The binder covers a largely helical surface of an HD domain-containing protein from Actinomycetes, where aromatic and aliphatic side chains lie between charged ones. It is a nanobody, numbered sequentially along its chain rather than by an antibody scheme.

Target sequence: MTRVAAQAARYARTVDPRRRDALIAAAWLHDIGYVPALRDTGFHPVDGARYLRARGWPEEVCALVAHHSGARYIAAERGIDEALSDFTFVEDEVTDAVTLADQTSSPTGHTVMDVEDRMRDMLDRHGPDSPHHRAHPKRASYFRAVRDRVGRRLDADDAGAPNPV

Starting nanobody: EVQLVESGGGQVETGGSLRLSCQASGSTSDIIFTAWFRQRPGKEREFVATIFPITGFTTYGSSVKGRFTISRDNAKSTVYLQMNSLKPEDTAVYYCYALDPLGDSWGQGTQVTVSS

Backbone model:
């Protein structure tokens, strides 16, 4: 299992039990759009999601793959947000969980990283004129909000309260 | 360069059970995941179940969850689909599927027919 899938399992208790399989599947599948045979647009969240949809995967899994880790902010900077719009974005506990799982896993998938360190590593790997740098102000704000929401859901679960919607 | 051969299909009464097998050959060590899909008469192909090779973690389509179980035997390079409590709506051609870094592979399919 990749570190992202392991982190998703850690956050699974923040998600409705009926949706946990979709969370874990999305965590395993989020980067399949990098497989050369699956390339379509060259933007792996869309390419992976289109592939899965064409093969009959559940739409929830396809949408989670398409929108993982704030893909819409990168798509806007690349001028390909129209392709991503074919997949519904819902800002909810499942999208939050898969995003945080990805954003607390190292790029190699071997170690756990804090969200701030992970973002710093991403910026170090991309040039200052890259779509990732241009998207960073909005995307970082989104990642911090996701971390806070997942953290509150974990705290609520530890206290025995129902997870917030 | 992965070849998949399904077996185990057939005819069974409502409430019955079948076990499908999918034997993989070729470059099986690079498989990213293995799955079962099905195509019901007049319908598009749909996801049934998947298994991830490292952890053995499984997921299922909502219509089969609780009734079907996917499993693997790595020594035999074989993935199984145990289908219990079968219903007429489970009648379909069942396809084994694998994704690896070079692309996807499909088996030829095996017919499952569930009679009333």
């Amino acid at each position: 299992m990749t570190r992202v899938a392991a982190q998703a399992a850690r956050y699974a208790r923040t998600v409705d039990p009926r949706r946990r399989d979709a969370l874990i599947a999305a965590a395993w599948l989020h980067d399949i759009g990098y497989v050369p045979a699956l390339r379509d647009t060259g933007f792996h969240p869309v390419d992976g999601a289109r592939y899965l949809r064409a093969r009959g995967w559940p739409e929830e899994v396809c949408a989670l793959v398409a929108h993982h880790s704030g893909a819409r902010y990168i798509a806007a900077e690349r001028g390909i947000d129209e392709a991503l719009s074919d997949f519904t974005f819902v800002e909810d506990e499942v999208t939050d969980a898969v995003t945080l799982a990805d954003q607390t896993s190292s790029p190699t998938g071997h170690t756990v990283m804090d969200v701030e360190d992970r973002m710093r590593d991403m910026l170090d790997r991309h040039g200052p004129d890259s779509p990732h740098h241009r998207a960073h102000p909005k995307r970082a704000s989104y990642f911090r909000a996701v971390r806070d929401r997942v953290g509150r859901r974990l705290d609520a679960d530890d206290a025995g309260a129902p997870n917030p919607v | 360069e992965v070849q998949l051969v399904e077996s185990g299909g057939g005819q069974v009464e409502t409430g019955g059970s079948l076990r499908l097998s999918c034997q993989a050959s070729g470059s099986t060590s690079d498989i990213i995941f293995t799955a079962w899909f099905r195509q019901r008469p007049g319908k598009e192909r749909e996801f049934v179940a998947t298994i991830f090779p490292i952890t053995g973690f499984t997921t299922y389509g909502s219509s089969v969850k609780g009734r079907f179980t996917i499993s693997r035997d790595n020594a035999k390079s074989t993935v199984y689909l145990q289908m219990n409590s079968l219903k007429p709506e489970d009648t379909a051609v069942y396809y084994c599927y694998a994704l690896d870094p070079l692309g996807d592979s499909w088996g030829q399919g095996t017919q499952v027919t569930v009679s009333s």

All structures and binding effects here come from prediction, not measurement. Each mutant is compared with its parent, the best design up to that point.

## Mutant 1

Do I54L, P101F and D104N together reduce predicted binding? Yes, they reduce it. In the parent, Ile54 in CDR2 rests on the target's Met1 and Trp28, while in CDR3 Pro101 grazes its Val35 and Pro36 and Asp104 forms a salt bridge with its Arg55. Neutral asparagine cannot keep that charge pairing, but the mutant has no reliable pose and no single change can be blamed.

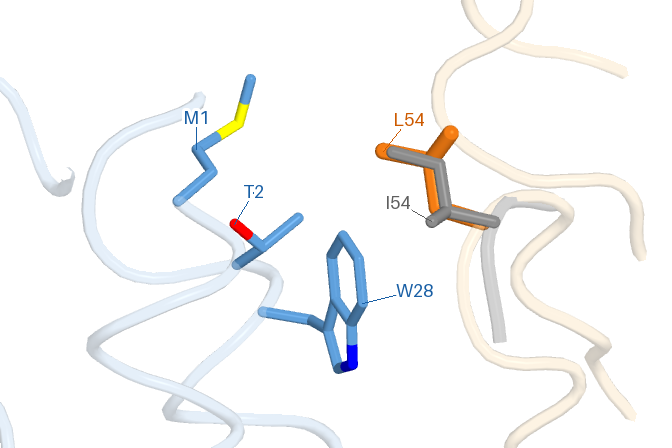
I54L near the target's Met1, Thr2 and Trp28, with the old side chain gray, the new one orange and target residues blue. In every panel, a dashed line is a polar contact in that particular model; the text goes by what most predictions agree on, which may be fewer bonds.

## Mutant 2

How does F57T fare against the parent? It is predicted to fare far better and becomes the new parent. Phe57 in CDR2 lies against the target's Ile24, whereas threonine only brushes Ile24 and Trp28. The binder's Thr59 now reaches the target's Ile24 and Ala25, and its Phe33 reaches the target's Ile32. Removing the ring may let these neighbours settle closer.

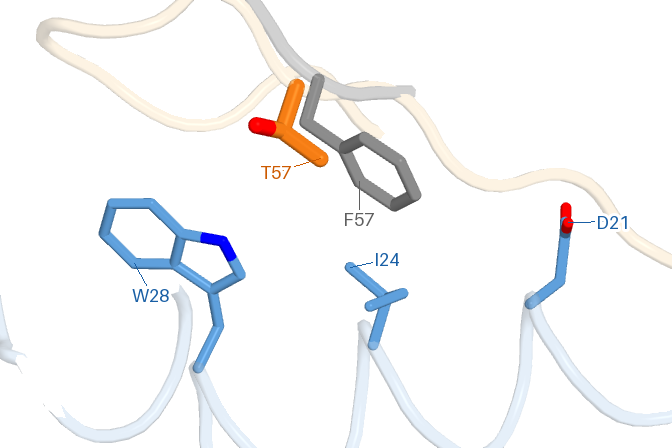
F57T with the target's Asp21, Ile24 and Trp28.

## Mutant 3

Is I32F a gain-of-affinity change? Yes, predicted affinity improves, and the change is kept. The binder's Ile32 in CDR1 hardly reaches the target's Val35, but phenylalanine packs against it, and the binder's Asp104 gains contact with the target's Tyr51. The longer hydrophobic reach apparently outweighs lost contacts with the target's Ala25 and Ile32.

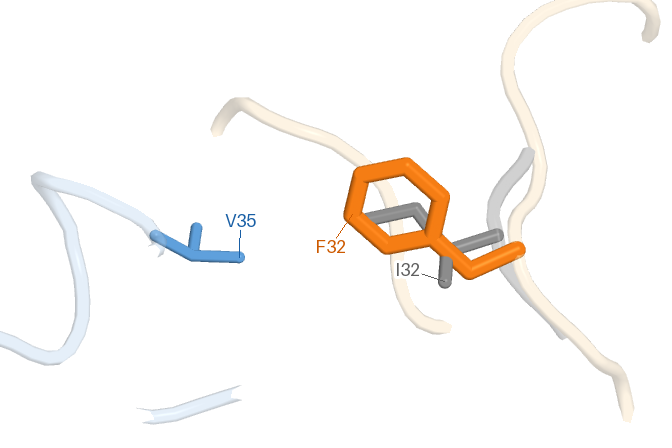
I32F with the target's Val35.

## Mutant 4

Does L99T weaken modelled binding? Yes, greatly. Leu99 in CDR3 sits against the target's Tyr51, and with threonine no dependable pose emerges. A shorter, more polar side chain probably covers that ring poorly.

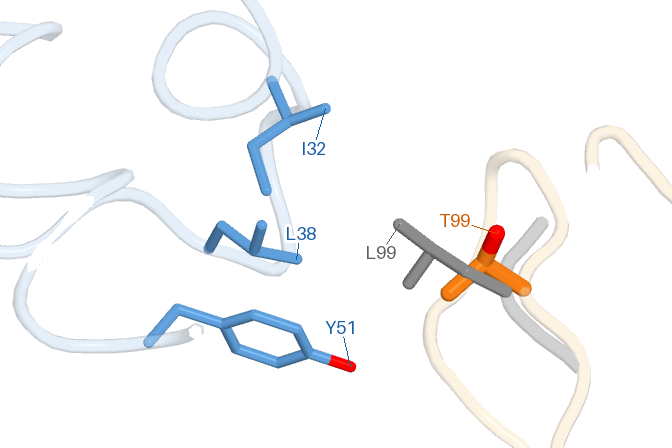
L99T laid onto the parent's pose, with the target's Ile32, Leu38 and Tyr51.

## Mutant 5

How does the combination of F33Y, T50A and L99P compare with the parent? It is predicted to fare far worse. The parent's Phe33 touches the target's Leu29 and Trp57, its Thr50 touches Trp57, and its Leu99 touches Tyr51. The changes add a hydroxyl beside hydrophobic residues, trim a contacting side chain and constrain the CDR3 backbone. Any could matter, and the mutant's placement is too uncertain to say which.

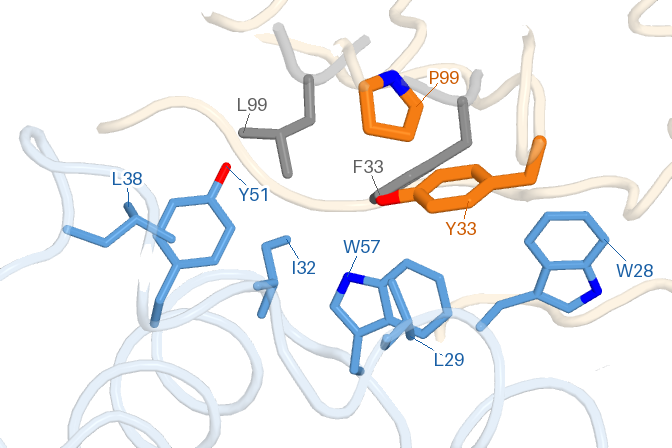
F33Y and L99P with the target's Trp28, Leu29, Ile32, Leu38, Tyr51 and Trp57.

## Mutant 6

Does F52L raise predicted affinity? No, it lowers it sharply. Phe52 in CDR2 spans the target's Ala25, Trp28 and Leu29, and leucine misses Leu29. Despite some gains elsewhere, the binder's Phe37 loses the target's Gly56 and Trp57, and its Phe47 loses a backbone hydrogen bond to Gly56. The aromatic ring may help seat the framework.

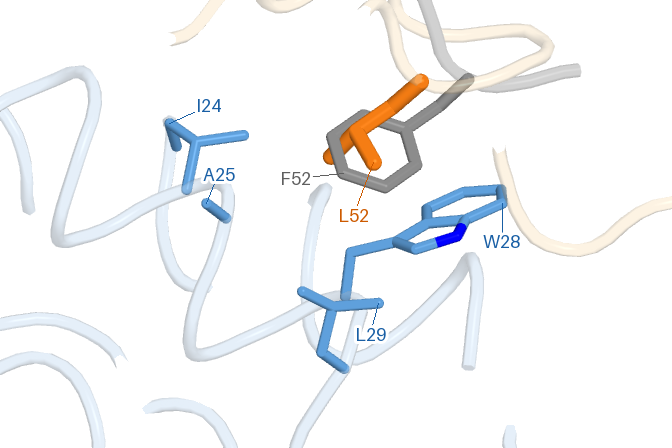
F52L with the target's Ile24, Ala25, Trp28 and Leu29.

## Mutant 7

Does D100H reduce predicted binding? No, it increases it, and this mutant becomes the parent. Aspartate and histidine at this CDR3 position both just skim the target's Val35. The binder's Tyr97 gains packing against the target's Tyr51, though its Arg45 comes near the like-charged target Arg55. The local contacts do not explain the gain, which may be indirect.

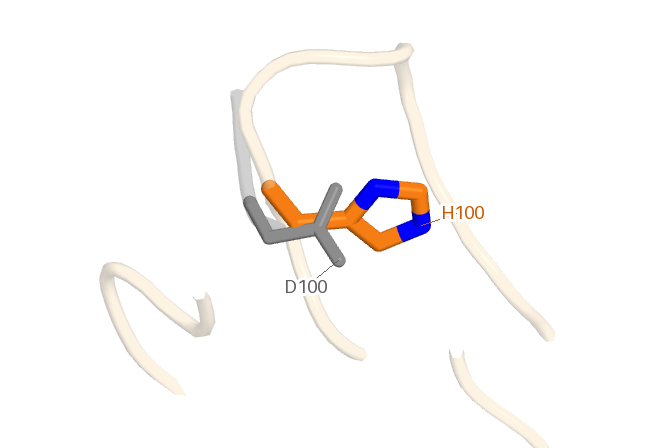
D100H, with no target residue close enough to be drawn.

## Mutant 8

How does a mutant with F52A, T57I and L99F fare? It is predicted to fare far worse. Alanine removes the ring covering the target's Ala25, Trp28 and Leu29, and isoleucine enlarges a residue that only brushes its Ile24 and Trp28. Phenylalanine adds bulk where the parent's Leu99 now meets the target's Ile32, Leu38 and Tyr51. No trustworthy pose results, and the effects cannot be separated.

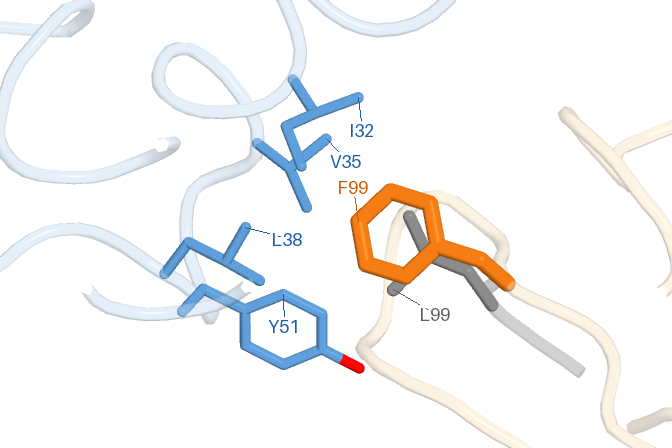
L99F with the target's Ile32, Val35, Leu38 and Tyr51.

## Mutant 9

Is L99I a gain-of-affinity change? No, predicted affinity falls steeply. Isoleucine touches the same target residues as leucine: Ile32, Leu38 and Tyr51. Farther away, the binder's Arg45 loses its hydrogen bond to the backbone of the target's Arg55, and its Thr59 and Lys65 lose packing on the target's Ile24 and Asp21, although its Thr57 picks up Ile24. Branching nearer the backbone may alter how the binder sits, suggesting that shape matters as well as hydrophobicity.

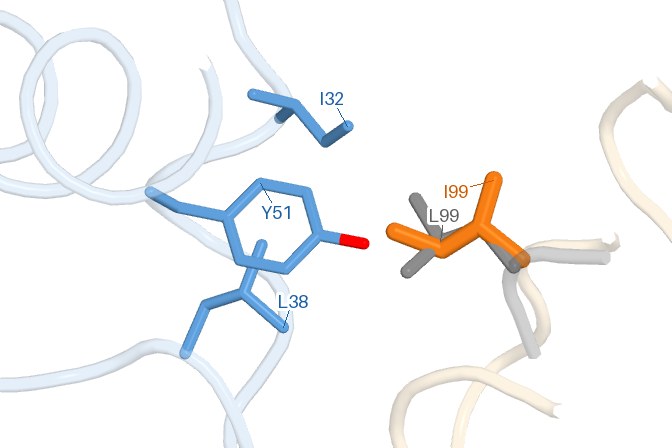
L99I with the target's Ile32, Leu38 and Tyr51.

## Mutant 10

Does L99E weaken predicted binding? Yes, by a wide margin. Leucine's contacts with the target's Ile32, Leu38 and Tyr51 give way to a complex that cannot be placed with confidence. Burying a carboxylate among these side chains would probably be costly.

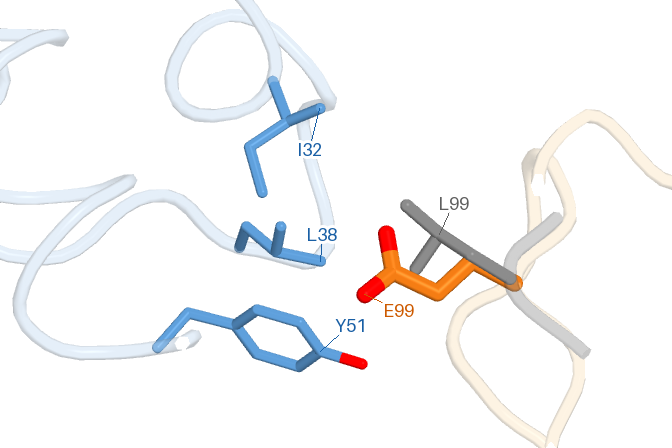
L99E laid onto the parent's pose, with the target's Ile32, Leu38 and Tyr51.

## Mutant 11

How does F52L fare in the parent that carries His100? It is predicted to fare far worse. Leucine keeps phenylalanine's contacts with the target's Ala25, Trp28 and Leu29 and adds Trp57, but the pose shifts. The binder's Phe32 and Ile54 gain contacts, while its Phe37 again loses the target's Gly56 and Trp57 and its Arg45 loses the backbone hydrogen bond. New contacts seem not to compensate for an unsettled framework.

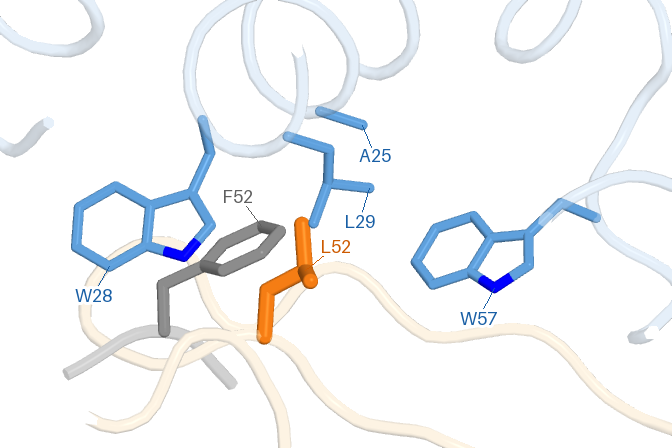
F52L with the target's Ala25, Trp28, Leu29 and Trp57.

## Mutant 12

Do T59R, Y97S and L102F together improve predicted affinity? No, they reduce it greatly. The parent's Thr59 lies against the target's Asp21 and Ile24, its Tyr97 packs against and hydrogen-bonds to the target's Tyr51, and its Leu102 grazes the target's Ala37. Arginine might crowd its site and serine probably cannot reach Tyr51, but without a credible pose the cause stays open.

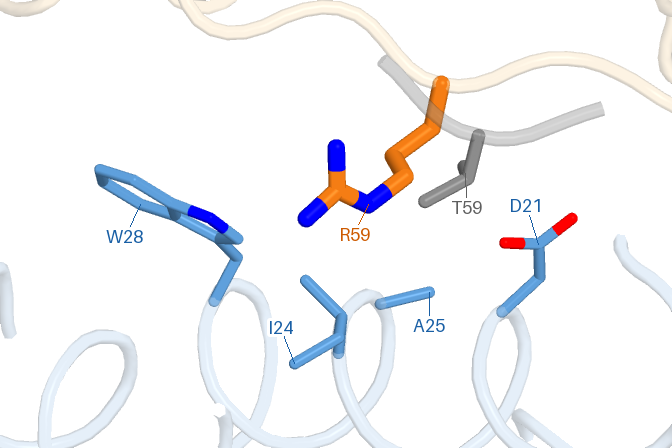
T59R with the target's Asp21, Ile24, Ala25 and Trp28.

## Mutant 13

Does P53I reduce modelled binding? Yes, severely. Pro53 in CDR2 rests on the target's Trp28, whereas isoleucine makes no lasting contact. The binder's Thr55 gains Trp28, but its Tyr97 and Leu99 lose packing on the target's Tyr51 and Leu38, respectively. Proline may both fit the tryptophan ring and hold the loop in shape.

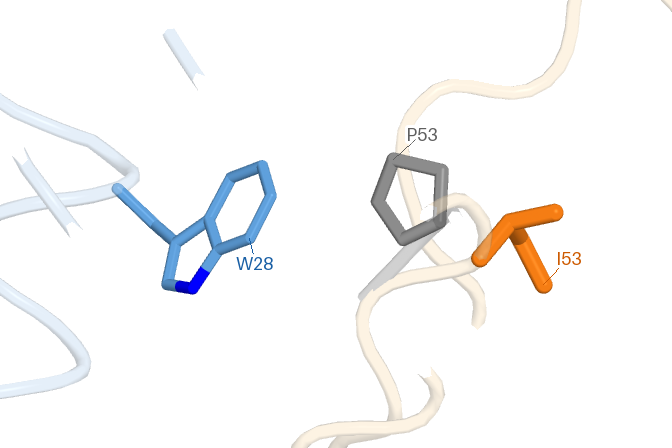
P53I with the target's Trp28.

## Mutant 14

How do F33L, T55R and T58V fare together? They are predicted to fare better, and all three are kept. Leu33 retains phenylalanine's contact with the target's Trp57 but not Leu29, and the binder's Tyr97 now reaches Trp57 too. The binder's new Arg55 gives up threonine's faint contact with the target's Trp28, while Val58, like the threonine before it, only skims the target's Asp21. The smaller residue at 33 may make room for Tyr97, but no change can be credited alone.

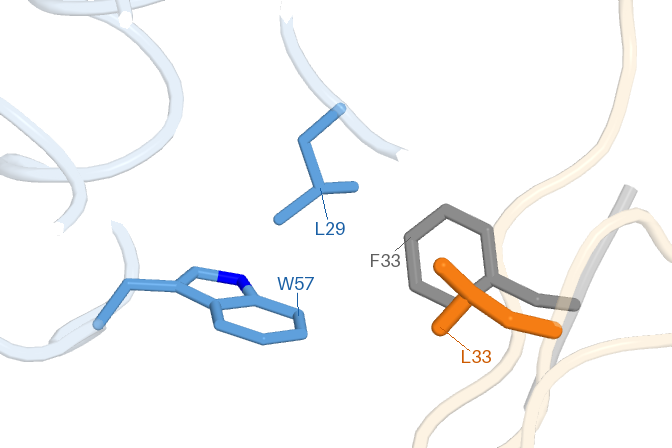
F33L with the target's Leu29 and Trp57.

## Mutant 15

Is I54A a gain-of-affinity change? No, predicted affinity is about the same, so the parent stays. Neither isoleucine nor alanine holds a consistent contact with the target here, which probably explains why the side chain can be trimmed.

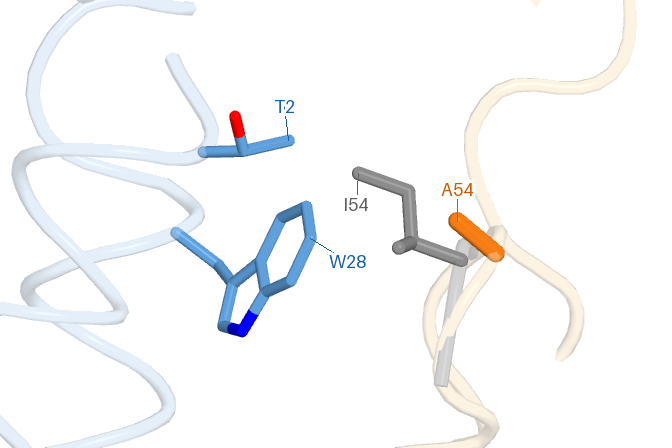
I54A with the target's Thr2 and Trp28.

## What the predictions favor

The best design is mutant 14, carrying I32F, F33L, T55R, F57T, T58V and D100H. Its modelled interface is confident, and it is predicted to bind far better than the start.

Final nanobody: EVQLVESGGGQVETGGSLRLSCQASGSTSDIFLTAWFRQRPGKEREFVATIFPIRGTVTYGSSVKGRFTISRDNAKSTVYLQMNSLKPEDTAVYYCYALHPLGDSWGQGTQVTVSS

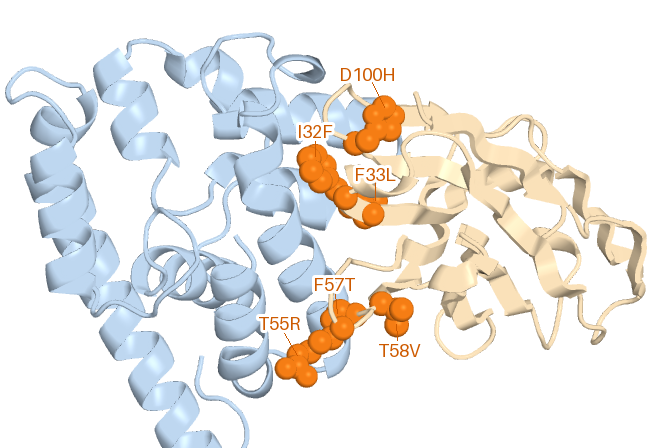
The whole final complex, with the target pale blue, the binder pale orange and side chains that differ from the start as orange spheres.

The predictions favor mostly hydrophobic cover for the target's exposed rings. The binder's Phe52 and Pro53 meet the target's Trp28, while its Leu33, Phe37, Phe47, Thr50 and Tyr97 surround the target's Trp57. The target's Tyr51 takes packing from the binder's Leu99 and hydrogen bonds from its Tyr97 and Asp104.

Polar contacts complete the modelled interface, though none is tested alone. The binder's Asp104 and Lys65 form salt bridges with the target's Arg55 and Asp21, and its Arg45 and Phe47 hydrogen-bond to the target's backbone at Arg55 and Gly56.

On the binder, the predictions favor an aromatic ring at 52, proline at 53 and leucine specifically at 99. They also prefer threonine to phenylalanine at 57, phenylalanine to isoleucine at 32 and histidine to aspartate at 100, while 54 tolerates alanine. They argue against shrinking Phe52, replacing Pro53, or putting a polar, charged or differently branched side chain at 99.